The target is a bacterial carrier domain-containing protein.

Target sequence: MSNEDKIRGFILENYLFTDDQSELNNDDSFLDQGILDSTGILEIIFFIEDEFGIKIKDDEMIPDNLDSVNRIVAFIERKKQE

Starting antibody Fv, numbered sequentially along each chain: VH: QVQLVQSGAEVKKPGSSVKVSCKASGGDISINGVSWVRQAPGQGLEWMGWILPNFGLTNYAQKFQGRVIITADESSNTAYMELNSLKSEDTAVYYCAKIETREIDDGDDEPMRALGIWGQGTMVTVSS VL: DIVLTQTPLSLPVSLGDQASISCRSSQSFLLSRSRTISHWYLQKPGQSPKLLIYKISNRASGVPDRFSGSGSGTDFTLKISRVEAEDLGVYFCSQLYNGVYVTFGAGTKLELK

Folding the sequences together gives this model.
Amino acid sequence: MSNEDKIRGFILENYLFTDDQSELNNDDSFLDQGILDSTGILEIIFFIEDEFGIKIKDDEMIPDNLDSVNRIVAFIERKKQE
Amino acid sequence: QVQLVQSGAEVKKPGSSVKVSCKASGGDISINGVSWVRQAPGQGLEWMGWILPNFGLTNYAQKFQGRVIITADESSNTAYMELNSLKSEDTAVYYCAKIETREIDDGDDEPMRALGIWGQGTMVTVSS
Amino acid sequence: DIVLTQTPLSLPVSLGDQASISCRSSQSFLLSRSRTISHWYLQKPGQSPKLLIYKISNRASGVPDRFSGSGSGTDFTLKISRVEAEDLGVYFCSQLYNGVYVTFGAGTKLELK
């Protein structure tokens, strides 16, 4: 499975509760769409760390890195090159 | 080193509101979260809520839901806690503290989520 | 809601004694997206609380190795191998639960006999 497929699967299953792929657009902001709340931020961070074997530093926990499927995928790719 | 400096003591009447400030220096208030904790005289610590400023997310303890508003202003590097409809039971020292979600250099797989840096406290006295 | 019960509430000691403080959670860990993380804080007289032990057993920066934490499930323990005068104060256990909520125990006052 691609990194994108893994991220999409997690969001659709745990926050949208659907298998309908059209309900999640890769560029849409999770915060603006109400997909993530205060309880969900830590869970998605832990999922990313566990699934992709990376560590997310405190100053990297920002919307630019985490607030959409595409942002997360790009962030994972940058971290893997470190 | 990040330091948190809070606004001065306040005396308030029942039914009024108080807004306590918490200014960060040596670091950015927006990196990680800010929590508010109070302590009534001779009593233990009571968590009120927190803000994660970079995400614009807040969460409040159920006891304070509807009375507390926690905000942060990145331009002034300051967090705020506003408590409305004050009662005598709200007489307490109010602390801000920085939430740390991950210790960068410890190699640990689990989140820290500890209150690592505390302000000096702000005494709020509610009396008629 | 999670309630943390600390025992004892008051712990009179002589300097050099070993001290042990217990913290028990009222509810078992929630299985779905819940993570329970336990910490210990020390509040010395007239001071703000300070982080002492994080994530059950890790000493915060500058905390002497005479402090140790342990535990699992609902039961957590803080031990001081040899109490010094600077260790006097009130100790609070704390838990993060459901990812976002913080709760504190009622505190244990470590004081001289």

All structures and outcomes here are computed predictions rather than measurements, and real binding may differ.

Round 1 combines VH R102Y and VL N98E. According to the prediction, the pair makes the binder better at holding the target. VH Arg102 in CDR-H3 forms a salt bridge with target Glu49, whereas the tyrosine has no stable partner. In CDR-L3, VL Asn98 grazes target Thr39, and the glutamate also brushes Glu43. Elsewhere, VH Trp50 gains packing against target Leu42, while VH Ile31 leaves target Asp59 and VH Pro111 leaves target Phe46. These contacts do not clearly explain the gain, and neither substitution can be credited alone. Both enter the baseline.

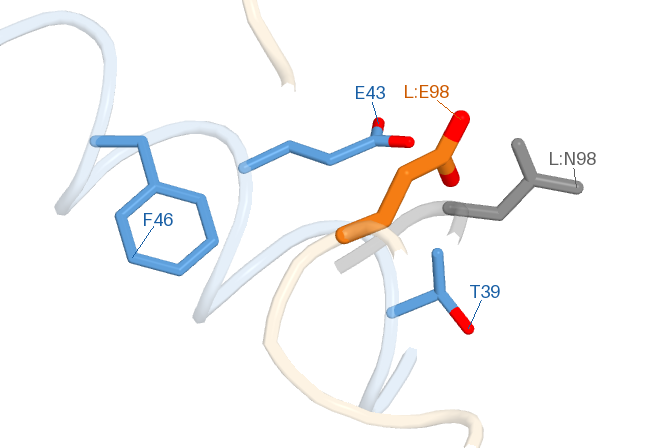
VL N98E near target Thr39, Glu43 and Phe46, with the old binder laid onto the new pose, the old side chain gray, the new one orange and target residues blue. Each close-up shows one of several predicted models, with close polar atoms joined by dashes; a bond that most other predictions lack is treated as absent in the text.

Round 2 tests VL R35L and VL G99T. Once both are in the sequence, affinity is expected to be about unchanged. Neither arginine nor leucine at VL position 35 engages the target steadily. VL Gly99 only skims target Leu42, while the threonine rests against target Thr39 and makes a backbone hydrogen bond to it. The added contacts bring no evident benefit, and the baseline stands.

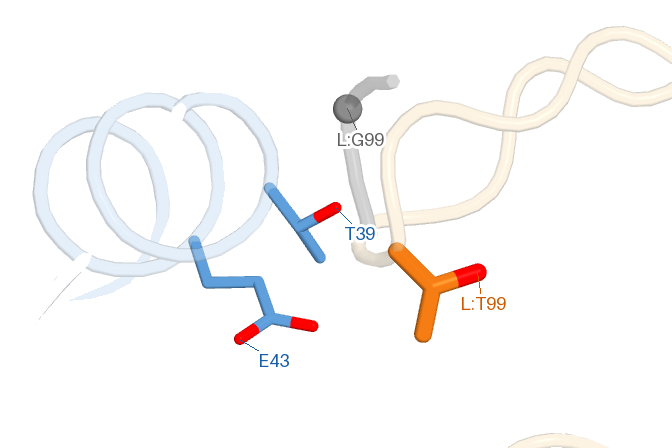
VL G99T near target Thr39 and Glu43, with the old binder superimposed on the new pose.

In round 3, VH F55Y with VH I104G is a predicted loss for binding. VH Phe55 in CDR-H2 lies in a hydrophobic patch formed by target Ile41, Met61, Ile62, Pro63 and Leu66. Tyrosine exchanges Leu66 for target Leu31 and hydrogen-bonds to the Ile62 backbone, while VH Leu57 loses target Ile41. The glycine removes a marginal contact between VH Ile104 and target Lys55. Accommodating a hydroxyl may disturb the nonpolar packing, although the glycine could also contribute. Neither is kept.

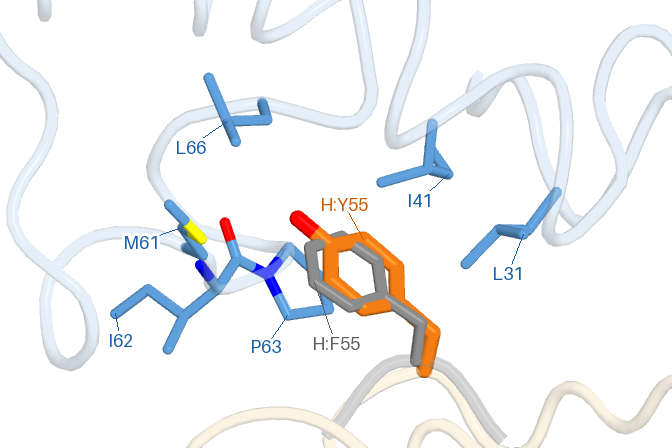
VH F55Y among target Leu31, Ile41, Met61, Ile62, Pro63 and Leu66.

Round 4 introduces VH S30N and VH N32P in CDR-H1. As modelled, they make the binder no better or worse at holding the target. VH position 30 has no lasting contact before or after. VH Asn32 hydrogen-bonds to target Asp58, whereas proline, which cannot donate that bond, lies against Asp58 and Met61. This packing and new contacts from VH Ile31 and Arg113 may offset the lost bond. The baseline is retained.

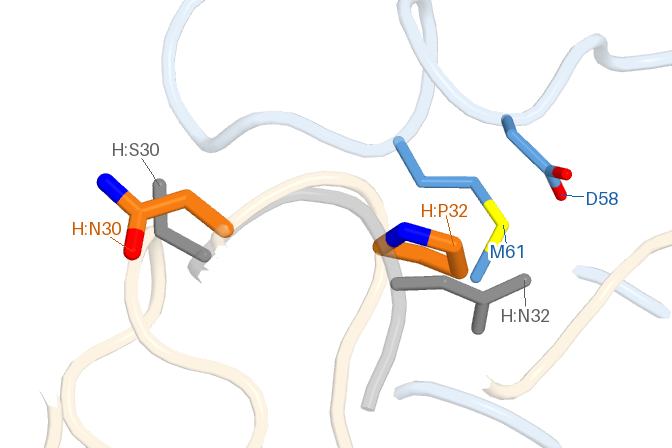
VH N32P and VH S30N with target Asp58 and Met61.

Round 5 tests VL L31H alone. With it in the sequence, predicted affinity stays about the same. This CDR-L1 leucine has no regular target partner, and histidine only just reaches target Glu43, which suggests a peripheral position. The substitution is not carried forward.

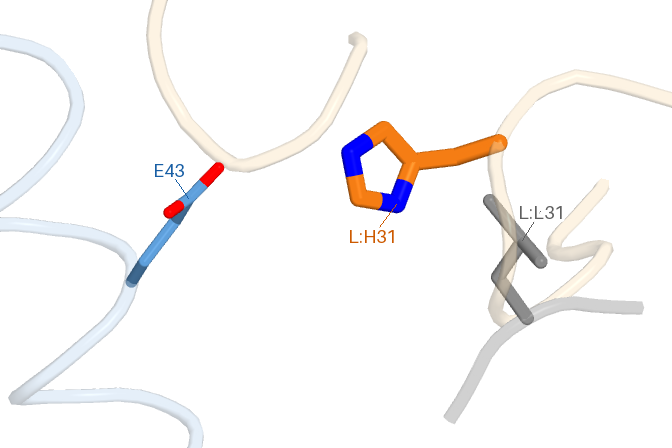
VL L31H near target Glu43, with the old binder overlaid on the new pose.

In round 6, VH F55V with VH G107N is a large computed loss for binding. VH Phe55 covers the target's hydrophobic patch in the baseline, while VH Gly107 in CDR-H3 has no consistent contact. The variant cannot be placed reliably on the target, so its contacts are unknown. Valine may be too small to replace the ring, but the two effects are not separated. Both substitutions are dropped.

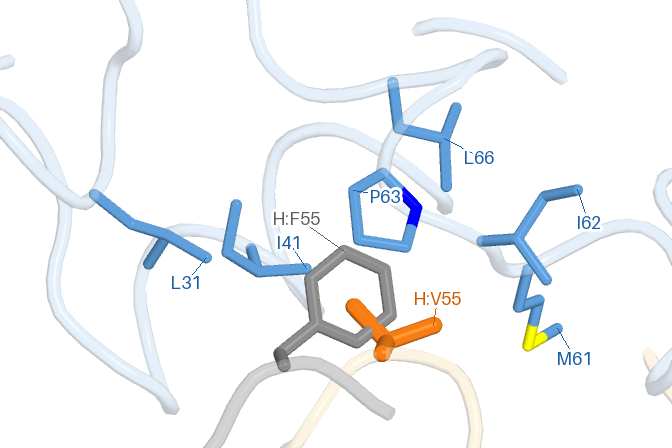
VH F55V with target Leu31, Ile41, Met61, Ile62, Pro63 and Leu66.

Round 7 pairs VH F55Y with VH E110T. According to the prediction, they make the binder worse at holding the target. Tyrosine again bonds to the target Ile62 backbone and trades Leu66 for Leu31, and VH Leu57 again parts from target Ile41. VH position 110 goes from no stable contact to a faint one with target Glu49. The repeated pattern points toward the tyrosine without isolating it, and the baseline stays.

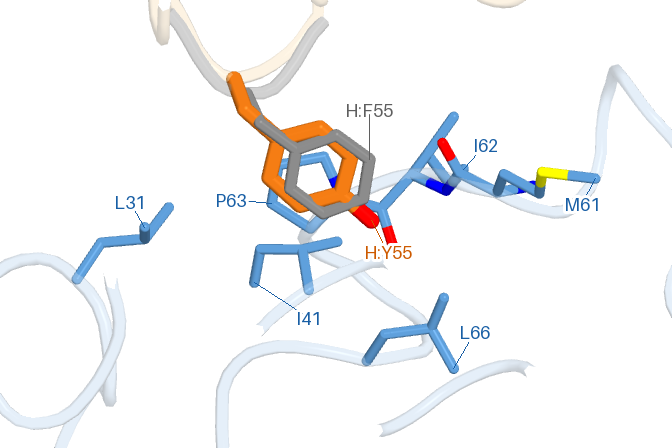
VH F55Y beside target Leu31, Ile41, Met61, Ile62, Pro63 and Leu66.

Round 8 tests VH F55I alone. Once it is in the sequence, affinity is expected to be far lower. The phenylalanine's packing from target Ile41 to Leu66 gives way to a complex with no dependable arrangement. Because isoleucine is also hydrophobic, the patch probably needs the reach and flat face of an aromatic ring as well. VH Phe55 remains.

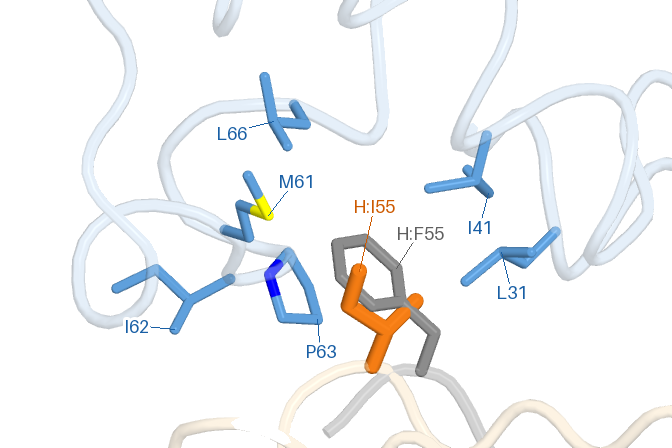
VH F55I with target Leu31, Ile41, Met61, Ile62, Pro63 and Leu66.

In round 9, VH I31V with VH P111L is predicted to be roughly binding-neutral. VH Ile31 leans on target Asp58, and valine meets both Asp58 and Asp59. VH Pro111 sits against target Glu49, whereas leucine merely grazes target Lys55 and Ile56. These nonpolar exchanges may be tolerated or may cancel each other. Neither joins the baseline.

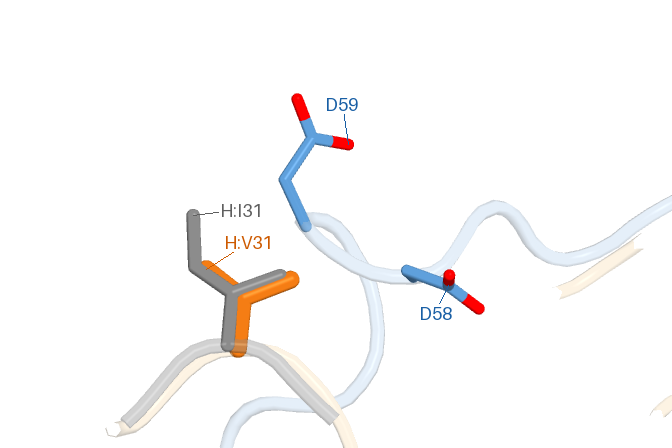
VH I31V beside target Asp58 and Asp59.

Round 10 combines VH F55Y and VL S32L. In the prediction, they leave the binder worse at holding the target. VL position 32 makes no persistent contact as serine or leucine. The tyrosine repeats its earlier contacts, VH Leu57 loses target Ile41, and VL Val100 loses target Thr39. The same outcome with three different partners makes tyrosine the likely cause, despite its extra hydrogen bond. The pair is discarded.

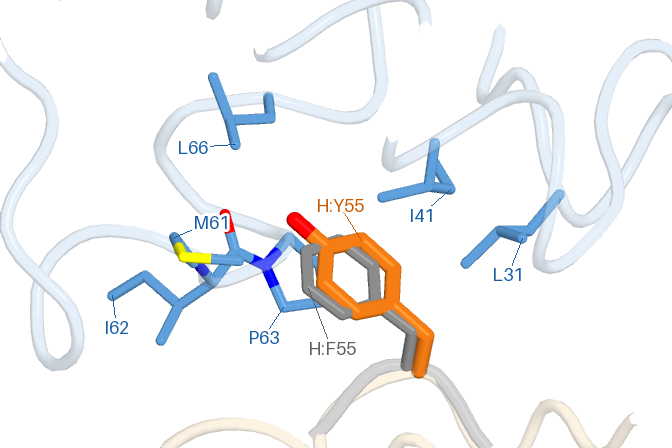
VH F55Y against target Leu31, Ile41, Met61, Ile62, Pro63 and Leu66.

Round 11 introduces VH T101R and VL S38L. With both in the sequence, modelled affinity is higher. VH Thr101 in CDR-H3 hydrogen-bonds to target Asp58. The longer, positively charged arginine forms salt bridges with target Glu49 and Asp58, bonds to the Ile56 backbone and lies along Met61. VH Leu52 also gains target Ser38, while VL Val100 loses target Thr39. VL position 38 has no steady contact either way, so arginine is the more plausible contributor, though this is not isolated. Both enter the baseline.

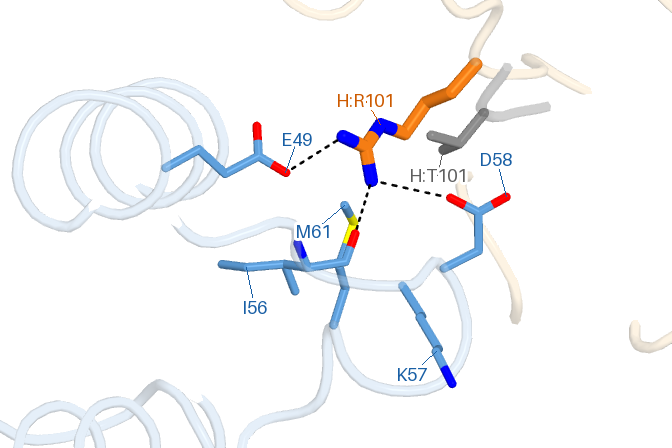
VH T101R with target Glu49, Ile56, Lys57, Asp58 and Met61.

In round 12, VH R101M is a predicted gain for binding. Methionine gives up the arginine's salt bridges and backbone bond and instead settles against target Leu42 and Asp58. VH Phe55 trades target Leu66 for Leu36, while VH Trp50 loses target Leu42 and VH Leu57 loses target Ser38. A long, flexible side chain may be what suits this site, with methionine avoiding the cost of stripping water from a charge. This design becomes the baseline.

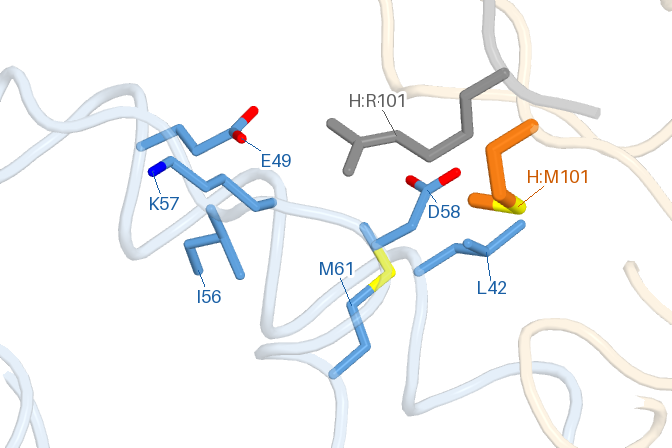
VH R101M with target Leu42, Glu49, Ile56, Lys57, Asp58 and Met61.

Round 13 tests VH L57M. According to the prediction, it makes the binder much worse at holding the target. VH Leu57 in CDR-H2 fits against target Leu31 and Asp37, but the methionine variant yields no trustworthy placement. Since both residues are nonpolar, leucine's branched shape may be what matters. The leucine is kept.

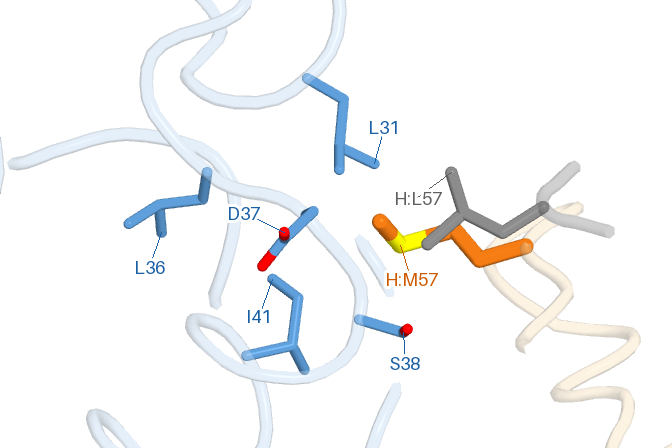
VH L57M with target Leu31, Leu36, Asp37, Ser38 and Ile41.

Round 14 pairs VH N54G with VL R33N. Once they are in the sequence, computed affinity is far lower. VH Asn54 in CDR-H2 rests on target Ile62, whereas glycine only brushes target Met61 and Pro63. In CDR-L1, the salt bridge from VL Arg33 to target Glu43 disappears without replacement. The binder shifts, and target Asp58 loses VH Ile31 and Asn32 while pairing with VH Lys98. Either substitution could be responsible, and neither is adopted.

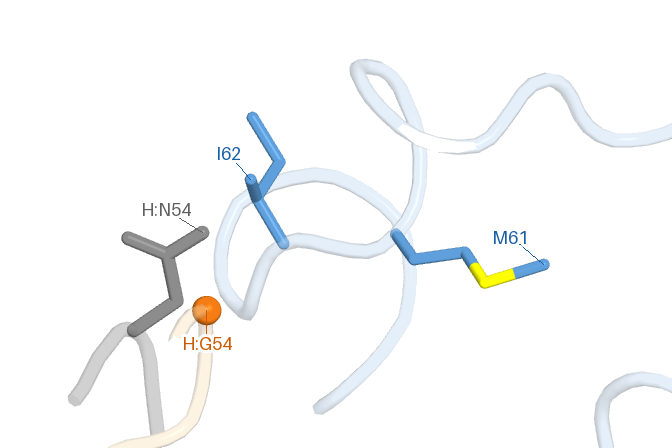
VH N54G beside target Met61 and Ile62.

In round 15, VL S32R with VL V100A is a large predicted loss for binding. VL position 32 still finds no stable partner. VL Val100 in CDR-L3 presses against target Ser38 and Thr39, but alanine scarcely reaches these or Leu42. The binder moves, breaking the hydrogen bond from VH Asn59 to target Ser38 and separating VH Met101 from target Leu42. Valine's bulk may brace the interface, although an effect of the arginine cannot be excluded. The baseline is unchanged.

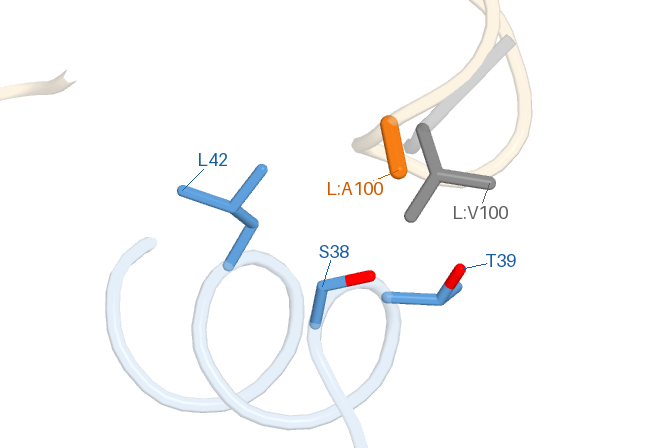
VL V100A near target Ser38, Thr39 and Leu42, with the old binder superimposed on the new pose.

Round 16 tests VH N54G alone. As modelled, it makes the binder much worse at holding the target. Packing against target Ile62 dwindles to glancing contacts with Met61, Ile62 and Pro63. The pose again shifts, VH Ile31 leaves target Asp58, and VH Asn32 bonds to that residue's backbone instead. Glycine is thus sufficient for a large loss without VL R33N, perhaps because it removes a supporting side chain and loosens the loop carrying VH Phe55. It is not kept.

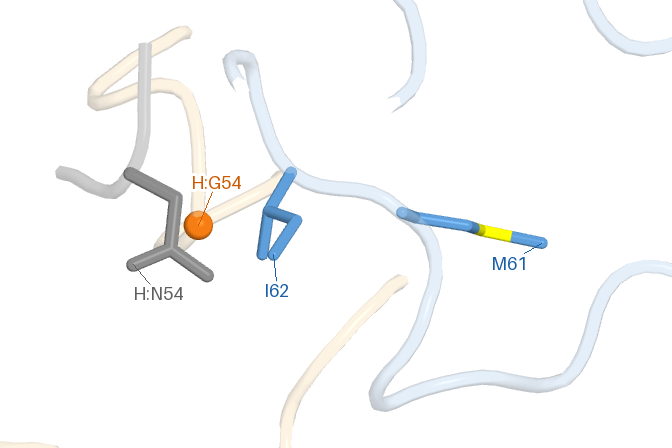
VH N54G with target Met61 and Ile62.

The best design overall is the round 12 baseline, which carries VH T101M, VH R102Y, VL S38L and VL N98E relative to the start. It is predicted to bind far better than the starting Fv, with moderate confidence in the modelled interface.

Final design: VH: QVQLVQSGAEVKKPGSSVKVSCKASGGDISINGVSWVRQAPGQGLEWMGWILPNFGLTNYAQKFQGRVIITADESSNTAYMELNSLKSEDTAVYYCAKIEMYEIDDGDDEPMRALGIWGQGTMVTVSS VL: DIVLTQTPLSLPVSLGDQASISCRSSQSFLLSRSRTILHWYLQKPGQSPKLLIYKISNRASGVPDRFSGSGSGTDFTLKISRVEAEDLGVYFCSQLYEGVYVTFGAGTKLELK

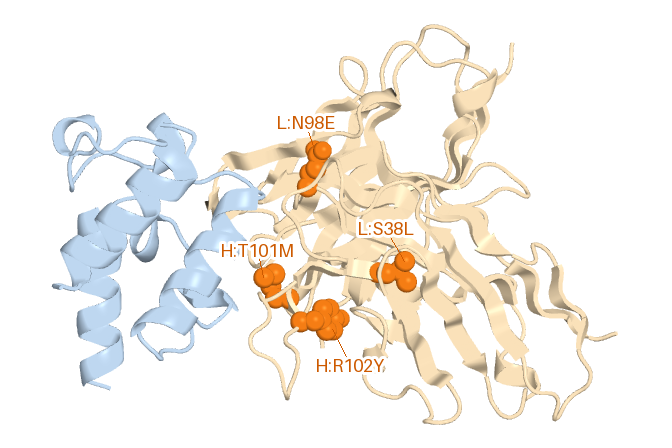
The whole final complex, with the target pale blue, the binder pale orange and side chains that differ from the start as orange spheres.

The predictions favor a binder that covers this target's nonpolar surface with closely fitting side chains. In CDR-H2, that means VH Phe55 against target Leu36, Ile41, Met61, Ile62 and Pro63, flanked by VH Asn54 on target Ile62 and VH Leu57 on target Leu31 and Asp37. At VH position 101, methionine reaching target Leu42 and Asp58 is preferred even to a salt-bridging arginine. Valine appears worth keeping at VL position 100, against target Ser38 and Thr39. Polar links from VH Asn32 to target Asp58, VH Asn59 to target Ser38 and VL Arg33 to target Glu43 accompany this core, though their individual value is not established. The predictions disfavor valine, isoleucine and probably tyrosine at VH position 55, methionine at VH position 57, glycine at VH position 54 and probably alanine at VL position 100. On this surface, they generally reward a good nonpolar fit more than an added hydrogen bond.